# An antibody Fv at the helices of profilin-3

The starting design is an antibody Fv that sits against a mostly helical face of its target, profilin-3 from Dictyostelium discoideum.

Target sequence: MTWQAYIDTNLIGSGFISAQILSSADGSSWANSNGFSVSATEAQHILSCFKDSNKASAMGITINNVKNFVLKADDKSIYAKKDAGGVVLVKTNQTILVAVYNSNLQPGAAANACEALGDYLREQGF

Starting design: VH: QITLKESGPTLVKPTQTLTLTCTFSGFSLSRAWMQVSWIRQPPGKALEWLASIDWNDDKYNNPSLKSRLTVTKDTSKNQVVLTMTNMDPVDTATYYCARSWVLADVGNAISVWGQGTLVTVSS VL: DIQMTQSPSSLSTSVGDRVTITCRASQGISSYLAWYQQKPGKAPKLLIYAASTLKSGVASRFSGSGSGTDFTFTISSLQPEDVATYFCQQTYSNLGTFGQGTKLEIK

Predicted starting complex, target first:
């Protein structure tokens, strides 16, 4: 499964502690790292934040009941932090990448890796 | 739009050093998993991978030519440079630069090629 | 070093026919295989990667299959614009190696 390889090798292999690929259409899961999945409520909130980035800034991004403070939000990317870790969200035409990091991965490196995967998927038509 | 263009001499004498520059646009070699490679094709013959350099500054040279090849990058100029020493008439070929996303399911498959530049090695 | 053996070296067939080209790796490469089309005087163009994944914008008559060591490229119904040289590449190792190519012509 091609989607699982992106999770395991490119996201987890870059130092993310958890990752998931969601459908941008309905928030259903296409692949996820072992033992990690956002709830249905969290997925729907993420979808709504990409439709209205002011909602992201106002409400933050919650992942498995942990709220992250939004630093940047637009129609393609949302970066949010909690302490020395955080989450990078990247939306492509068909997917949303959810990538969680802790203090062992610098925020700039986290954004670079997740955005690069998003750029690749967009080039492939996803 | 992503483009890559090869530039440098088209005629080189035997024993001289060839320097080719790849100038690209539409992507950055600082972006994770980006790789730029040099590939050549002698007239009417198969493609041969020469060297590559990636976002992490990892370099890979064809072992049969390893001592002759140097690849470097200047990310701020969107350039990759190939240097190949001790040129010989058998090195006459079209030289391409090319871009790959080095991802788990893709490996180093080449997504975009430059137009190529013919380099002739003769007296 | 991973050797790629491609066959046939040339093929002449008619518009509308099914075309099959094979590629064999000297060791297992999982599904890390790409197929390229090269028209005379032009740079190669990626058609298929990961053995069977069609690159965006490539016509659906092109397909690929296989894993491990044996791989097949197929054109379901040959069109006049498909006259070209086709070749495979293993994308498994840090430096890919290419097959020698198959020159496809129309009778």
């Amino acid at each position: 499964m091609t989607w699982q390889a992106y999770i395991d090798t490119n996201l987890i292999g870059s130092g993310f502690i958890s990752a998931q690929i969601l459908s941008s259409a309905d928030g259903s899961s296409w692949a996820n790292s072992n033992g990690f999945s956002v709830s249905a409520t969290e997925a729907q909130h993420i979808l709504s934040c990409f439709k209205d980035s002011n909602k992201a800034s106002a409400m933050g991004i919650t992942i498995n009941n942990v709220k992250n403070f939004v630093l940047k939000a637009d129609d393609k990317s949302i970066y949010a932090k909690k302490d020395a870790g955080g989450v990078v969200l990247v939306k492509t035409n068909q997917t949303i990448l959810v990538a969680v990091y802790n203090s062992n991965l610098q925020p700039g490196a986290a954004a670079n890796a997740c955005e690069a995967l998003g750029d690749y998927l967009r080039e492939q038509g996803f | 739009q992503i483009t890559l263009k090869e530039s440098g001499p088209t005629l080189v004498k035997p024993t001289q050093t060839l320097t080719l520059t790849c100038t690209f646009s539409g992507f950055s070699l600082s972006r994770a998993w980006m790789q730029v490679s040099w590939i050549r094709q002698p007239p009417g013959k198969a493609l041969e991978w020469l060297a590559s350099i990636d976002w992490n500054d990892d370099k890979y040279n064809n072992p049969s030519l390893k001592s002759r090849l140097t690849v470097t990058k200047d990310t701020s100029k969107n350039q990759v440079v190939l240097t190949m020493t001790n040129m010989d008439p058998v090195d006459t070929a079209t030289y391409y630069c090319a871009r790959s996303w080095v991802l788990a399911d893709v490996g180093n498959a080449i997504s975009v090629w430059g137009q190529g530049t013919l380099v002739t090695v003769s007296s | 070093d991973i050797q790629m053996t491609q066959s046939p070296s040339s093929l002449s067939t008619s518009v509308g026919d099914r075309v099959t080209i094979t590629c064999r790796a000297s060791q297992g490469i999982s599904s890390y295989l790409a197929w390229y089309q090269q028209k005379p005087g032009k740079a190669p163009k990626l058609l298929i990667y990961a053995a069977s994944t069609l690159k965006s914008g490539v016509a659906s008559r092109f397909s690929g299959s296989g894993s491990g060591t044996d791989f097949t490229f197929t054109i379901s119904s040959l069109q006049p614009e498909d006259v070209a040289t086709y070749f495979c590449q293993q994308t498994y190792s840090n430096l890919g190696t290419f097959g020698q190519g198959t020159k496809l012509e129309i009778k």

All structures are computed, and every change in binding is a prediction, not a measurement. Numbering runs sequentially along each chain. Binder residues are marked heavy or light, and unmarked residues belong to the target.

In CDR-H1, heavy Ser30, Arg31 and Ala32 hydrogen-bond to target Asn112. Heavy Arg31 also forms a salt bridge with Asp119, while heavy Trp33 rests against Asn10, Ala113, Ala116 and Leu117. In CDR-H3, heavy Arg99 pairs with Glu123, and heavy Trp101, Leu103 and Val106 gather around target Tyr120. Light Tyr49 and light Ser56 meet Gln124.

## CDR-H1 and its CDR-H3 neighbours

The first candidate alters the binder by heavy p.Trp33Phe, and its predicted grip on the target tightens. The smaller ring keeps Asn10, Ala113 and Ala116 but gives up Leu117, while heavy Asp105 gains a hydrogen bond to Tyr120. Phenylalanine may fit this patch more easily, letting nearby residues settle. This candidate becomes the baseline, the design on which further mutations are made.

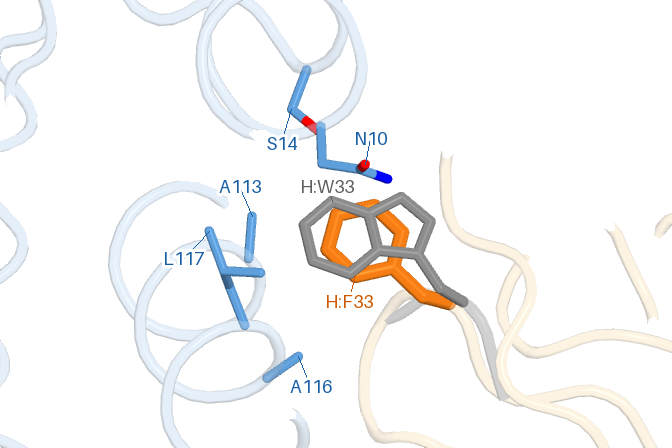
Heavy p.Trp33Phe, with the old side chain gray, the new one orange, and target Asn10, Ser14, Ala113, Ala116 and Leu117 blue. These views use one predicted model apiece and draw its polar contacts as dashes; only those that persist from model to model count as bonds in the text.

The computed annotation for heavy p.Arg31Asn with heavy p.Asp105Ile is affinity-reducing. Heavy Asn31 only grazes Asn112, without arginine's hydrogen bond, Ala116 contact or Asp119 salt bridge. Heavy Ile105 lies against Met1, Ala5 and Tyr6, but cannot make aspartate's hydrogen bonds to Tyr6 and Tyr120. The polar losses plausibly outweigh the gains, which include a bond from light Tyr49 to Tyr120, although neither mutation can be blamed alone. Both are dropped.

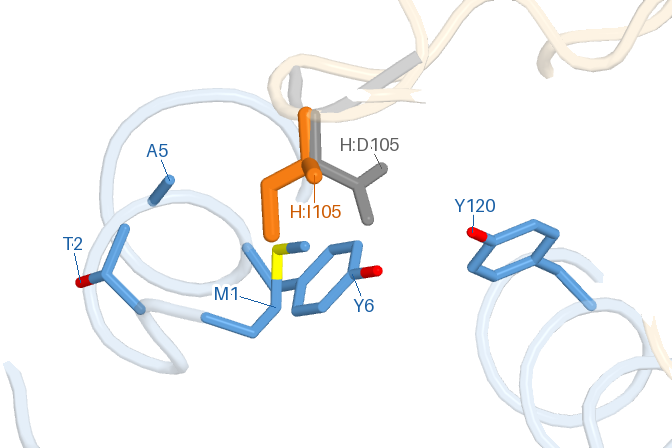
Heavy p.Asp105Ile with target Met1, Thr2, Ala5, Tyr6 and Tyr120.

The model says heavy p.Ser30Thr probably weakens the interface. Either residue bonds to Asn112 through the backbone. Elsewhere, heavy Asp105 trades its hydrogen bond to Tyr120 for one to Thr2, and heavy Leu103 reaches Tyr6. These indirect shifts offer no firm explanation, and the baseline stands.

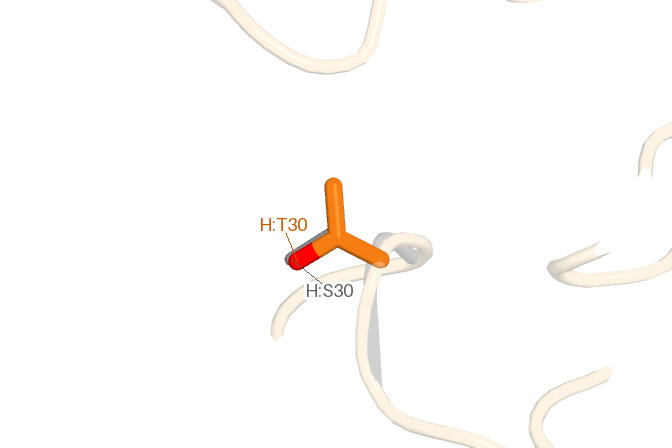
Heavy p.Ser30Thr, with no target residue near enough to draw.

## The CDR-H3 loop

The mutant heavy p.Leu103Met is classified, by prediction, as strongly affinity-enhancing. Leucine touches Asn10 and Tyr120; methionine keeps both and extends to Leu117. Heavy Val102 also gains a backbone hydrogen bond to Asn10. A longer, flexible, unbranched side chain seems able to reach hydrophobic surface that forked leucine misses. This is the new baseline.

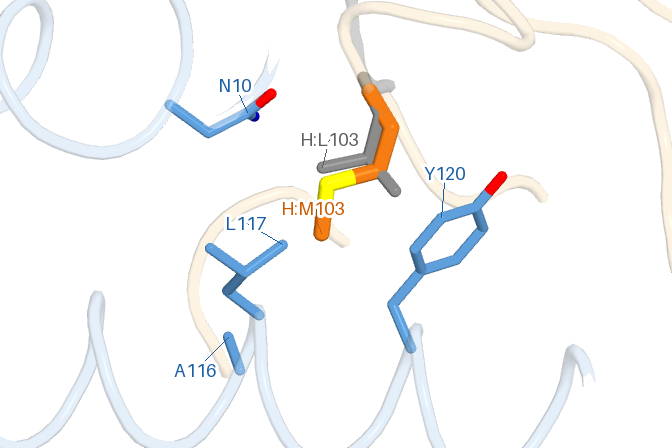
Heavy p.Leu103Met with target Asn10, Ala116, Leu117 and Tyr120.

Owing to heavy p.Val102Leu and light p.Thr53Ser together, the modelled complex strengthens slightly. Heavy Leu102 keeps the backbone bond to Asn10, and light position 53, in CDR-L2, has no lasting target contact before or after. The contacts do not explain the gain. Both mutations are carried forward.

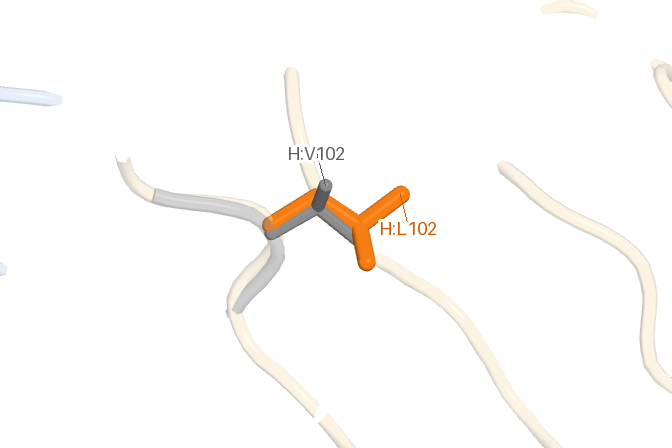
Heavy p.Val102Leu, with no target residue in drawing range.

With heavy p.Ala104Tyr, the candidate is expected to rank below the baseline as a binder. Alanine fits against Ala5 and Thr9 and makes a backbone bond to Asn10. Tyrosine retains these, adds Met1 and Tyr6, and bonds to the backbone of Thr2. However, heavy Leu102 loses its bond to Asn10, and heavy Asp105 no longer leans on Tyr120. The large ring may win its contacts by displacing the loop, so alanine stays.

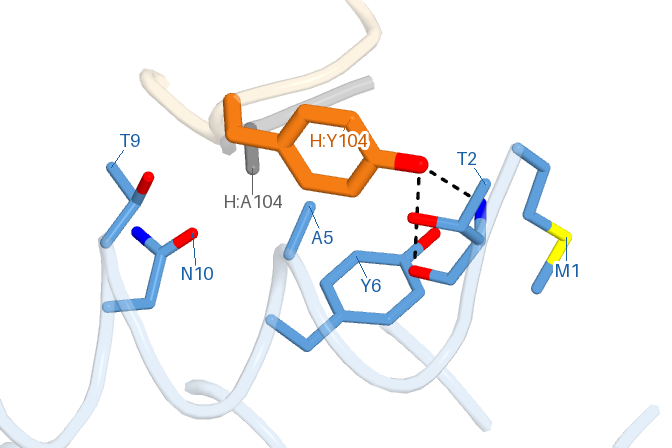
Heavy p.Ala104Tyr with target Met1, Thr2, Ala5, Tyr6, Thr9 and Asn10.

## Around the rim

The binder is next altered by light p.Tyr92Leu, and its predicted grip stays about as it was. Neither side chain at this CDR-L3 position engages the target steadily, which fits the result. The mutation is not kept.

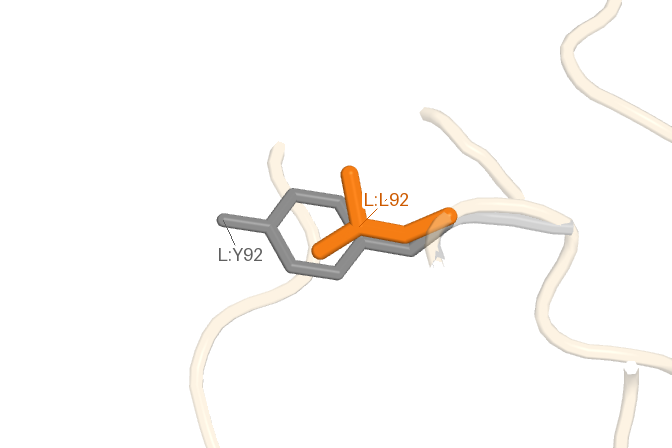
Light p.Tyr92Leu, with no target residue close enough to show.

The computed annotation for heavy p.Ser30Thr with heavy p.Val106Ala is slightly affinity-enhancing. Heavy Thr30 preserves the backbone bond to Asn112, heavy Ala106 only brushes Tyr120 where valine rested against it, and light Ser56 gains contact with Gln124. Threonine alone looked probably unfavorable on an earlier baseline, so the benefit might come from alanine, the pairing or the changed surroundings. Both mutations enter the baseline.

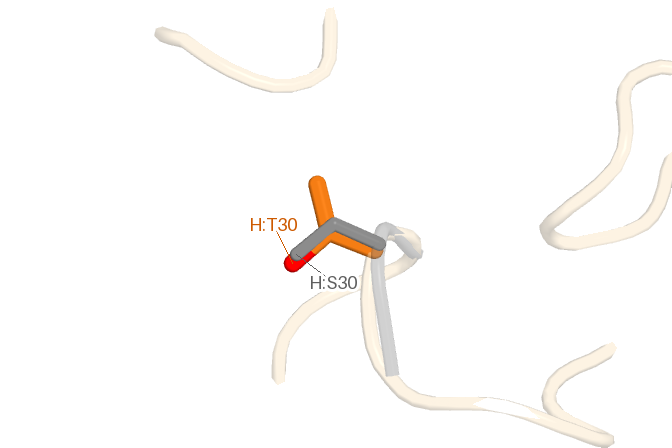
Heavy p.Ser30Thr, without any target residue near enough to appear.

## Beside target Asn10 and Asp119

The model says heavy p.Leu102Ile leaves the interface about as strong as before. The backbone bond to Asn10 survives, as suits an interaction that needs no particular side chain. Light Tyr32 picks up Met1 while light Ser56 releases Gln124. The baseline keeps leucine.

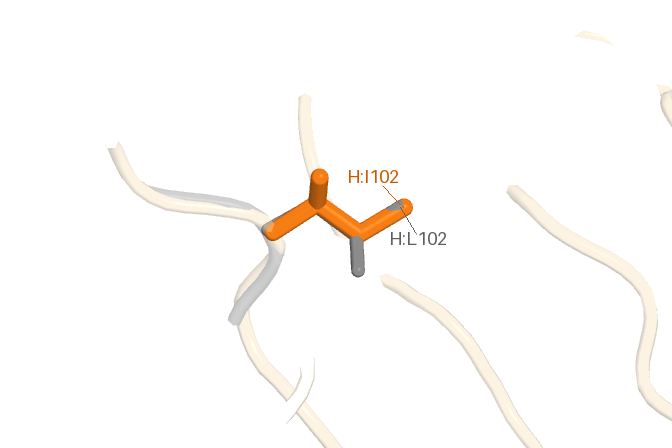
Heavy p.Leu102Ile, with no target residue near enough to draw.

The mutant heavy p.Leu102Asn is classified as affinity-neutral in the prediction. The backbone bond to Asn10 fades to a glancing contact, and heavy Trp101 loses its hydrogen bond to Glu123. New contacts, including heavy Met103 with Ala116 and heavy Ala106 with Tyr120, may compensate. Neither lost bond appears indispensable. The baseline is unchanged.

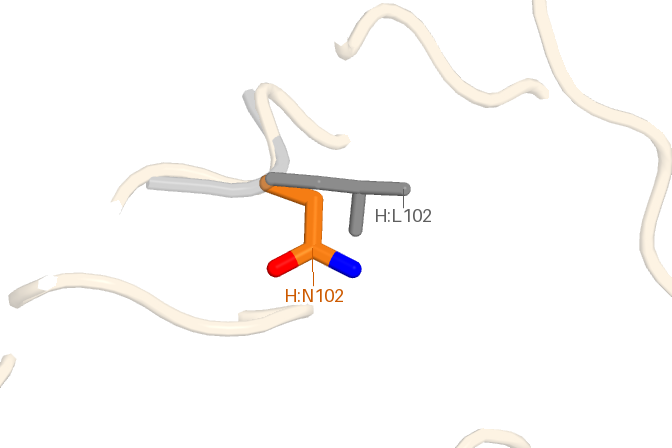
Heavy p.Leu102Asn, with no target residue in drawing range.

After heavy p.Arg31Gln, the modelled complex holds about as well as before. Arginine's bond to Asn112, contact with Ala116 and salt bridge to Asp119 give way to a hydrogen bond to Asp119. A neutral donor apparently suffices if it reaches that carboxylate, which the shorter asparagine did not in its paired candidate. Arginine is retained.

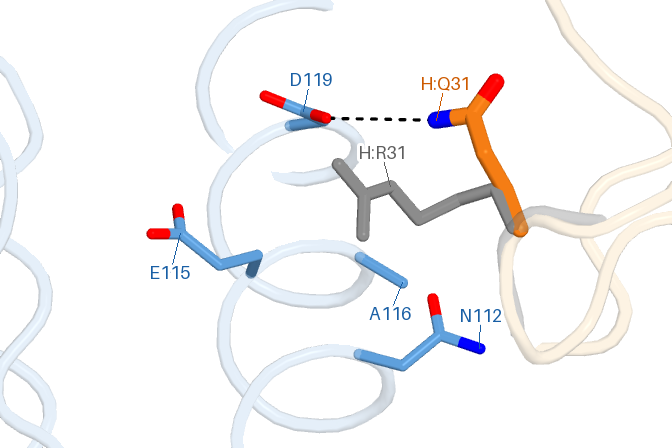
Heavy p.Arg31Gln with target Asn112, Glu115, Ala116 and Asp119.

## The patch around target Leu117

With heavy p.Met103Phe, the candidate is expected to rank slightly below the baseline as a binder. Phenylalanine keeps Asn10, Leu117 and Tyr120 and adds Ala116, but heavy Trp101 loses both its hydrogen bond and its packing against Glu123. The rigid ring may fill the site at some cost to its neighbour. Methionine stays.

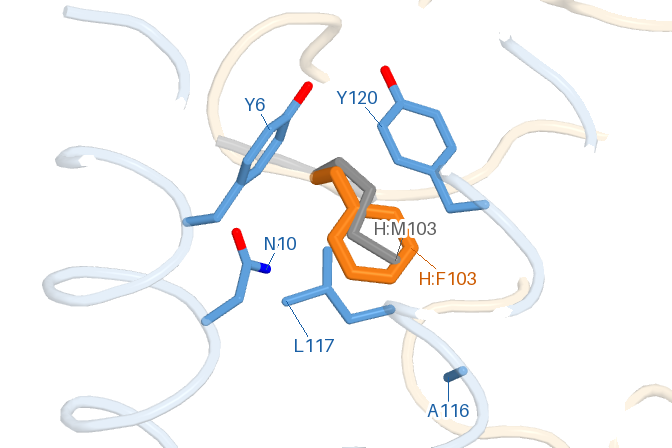
Heavy p.Met103Phe with target Tyr6, Asn10, Ala116, Leu117 and Tyr120.

The binder is altered by the reversion heavy p.Phe33Trp, and its predicted grip loosens. Tryptophan keeps phenylalanine's partners and adds Ser14, yet heavy Ala32 loses Ala113 and heavy Leu102 loses its bond to Asn10. As the first candidate suggests, the larger ring may crowd this region. The baseline keeps phenylalanine.

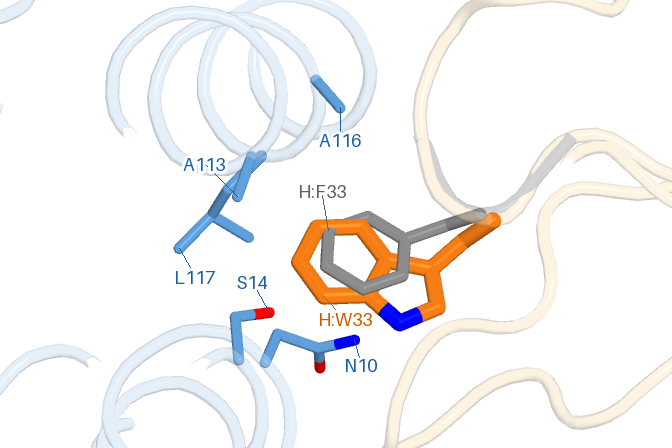
Heavy p.Phe33Trp with target Asn10, Ser14, Ala113, Ala116 and Leu117.

The computed annotation for heavy p.Phe33Trp with heavy p.Met103Leu is strongly affinity-reducing. Heavy Trp33 now reaches Leu117, while heavy Leu103 gives up Asn10 and Leu117 and touches only Tyr120. The losses at heavy Ala32 and heavy Leu102 recur, and heavy Ala104 leaves Ala5. The penalty exceeds that of tryptophan alone, which supports a contribution from methionine and suggests that Leu117 is better approached from CDR-H3. Neither reversion is kept.

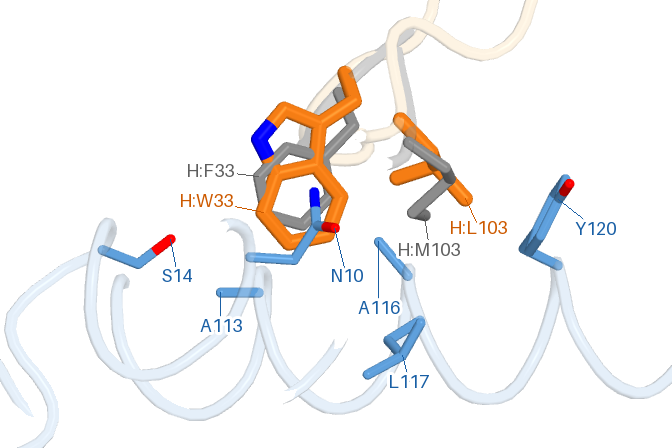
Heavy p.Phe33Trp and heavy p.Met103Leu with target Asn10, Ser14, Ala113, Ala116, Leu117 and Tyr120.

## From target Tyr120 to the helix end

The model says heavy p.Ala106Ser with light p.Tyr92Leu leaves binding essentially unchanged. Serine rests against Tyr120 more fully than alanine does, and light position 92 still has no steady partner. The added contact brings no evident benefit, and the baseline stands.

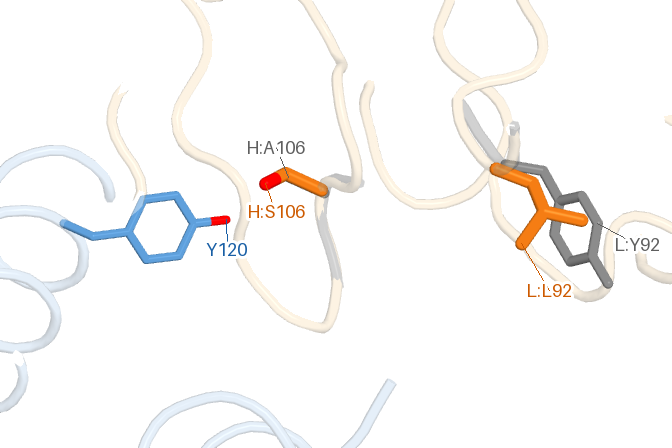
Heavy p.Ala106Ser and light p.Tyr92Leu with target Tyr120.

The mutant carrying heavy p.Trp101Met and light p.Ser56Gln is classified, by prediction, as affinity-reducing. Methionine keeps Asp119 and Tyr120 but loses Ala116 and Glu123, including the hydrogen bond. Light Gln56 keeps Gln124 and adds Gly125. Losing the broad indole surface is a plausible cause, although neither mutation is tested alone. Both are discarded.

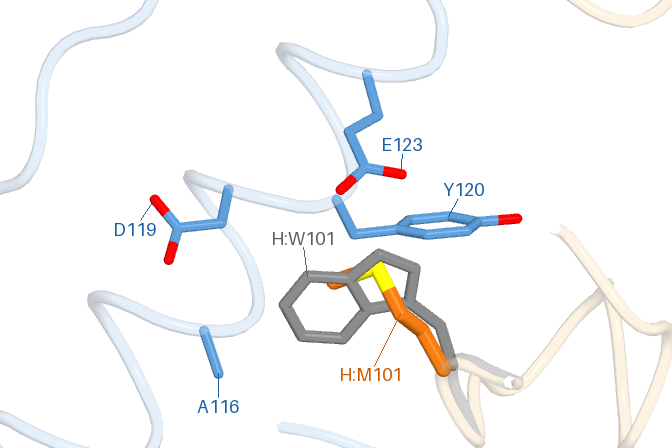
Heavy p.Trp101Met with target Ala116, Asp119, Tyr120 and Glu123.

## The whole interface

The best design carries heavy p.Ser30Thr, p.Trp33Phe, p.Val102Leu, p.Leu103Met and p.Val106Ala, together with light p.Thr53Ser. It is predicted to bind far better than the starting design, and its interface is modelled with confidence.

Final design: VH: QITLKESGPTLVKPTQTLTLTCTFSGFSLTRAFMQVSWIRQPPGKALEWLASIDWNDDKYNNPSLKSRLTVTKDTSKNQVVLTMTNMDPVDTATYYCARSWLMADAGNAISVWGQGTLVTVSS VL: DIQMTQSPSSLSTSVGDRVTITCRASQGISSYLAWYQQKPGKAPKLLIYAASSLKSGVASRFSGSGSGTDFTFTISSLQPEDVATYFCQQTYSNLGTFGQGTKLEIK

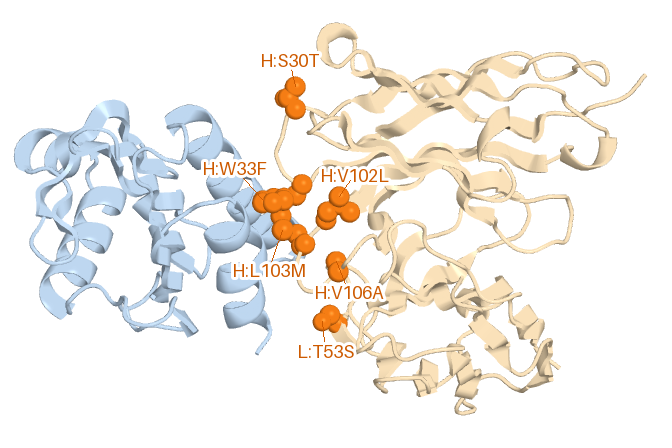
The final complex, with the target pale blue, the binder pale orange, and side chains that differ from the start as orange spheres.

The predictions favor a closely fitted hydrophobic centre. At heavy 33, they prefer phenylalanine to tryptophan against Ala113 and Ala116. At heavy 103, they prefer flexible methionine reaching Leu117 and Tyr120, with phenylalanine slightly behind and leucine far behind. Heavy 104 does better as alanine than as tyrosine.

Around that centre, they favor a long hydrogen-bond donor, arginine or glutamine, at heavy 31 facing Asp119. Paired mutations suggest keeping heavy Trp101 along the helix from Ala116 to Glu123, and heavy Asp105 as an acceptor for Tyr6 and Tyr120. Heavy Arg99 and light Tyr49 supply polar contacts to Glu123 and Gln124, respectively, but are never varied. Heavy 102, heavy 106 and light 92 appear more tolerant.

The predictions argue against stripping away the polar partners of Asp119 and the target tyrosines together, and against extra bulk at heavy 33, 103 or 104, where a larger ring can touch more of the target while its neighbours lose their hold.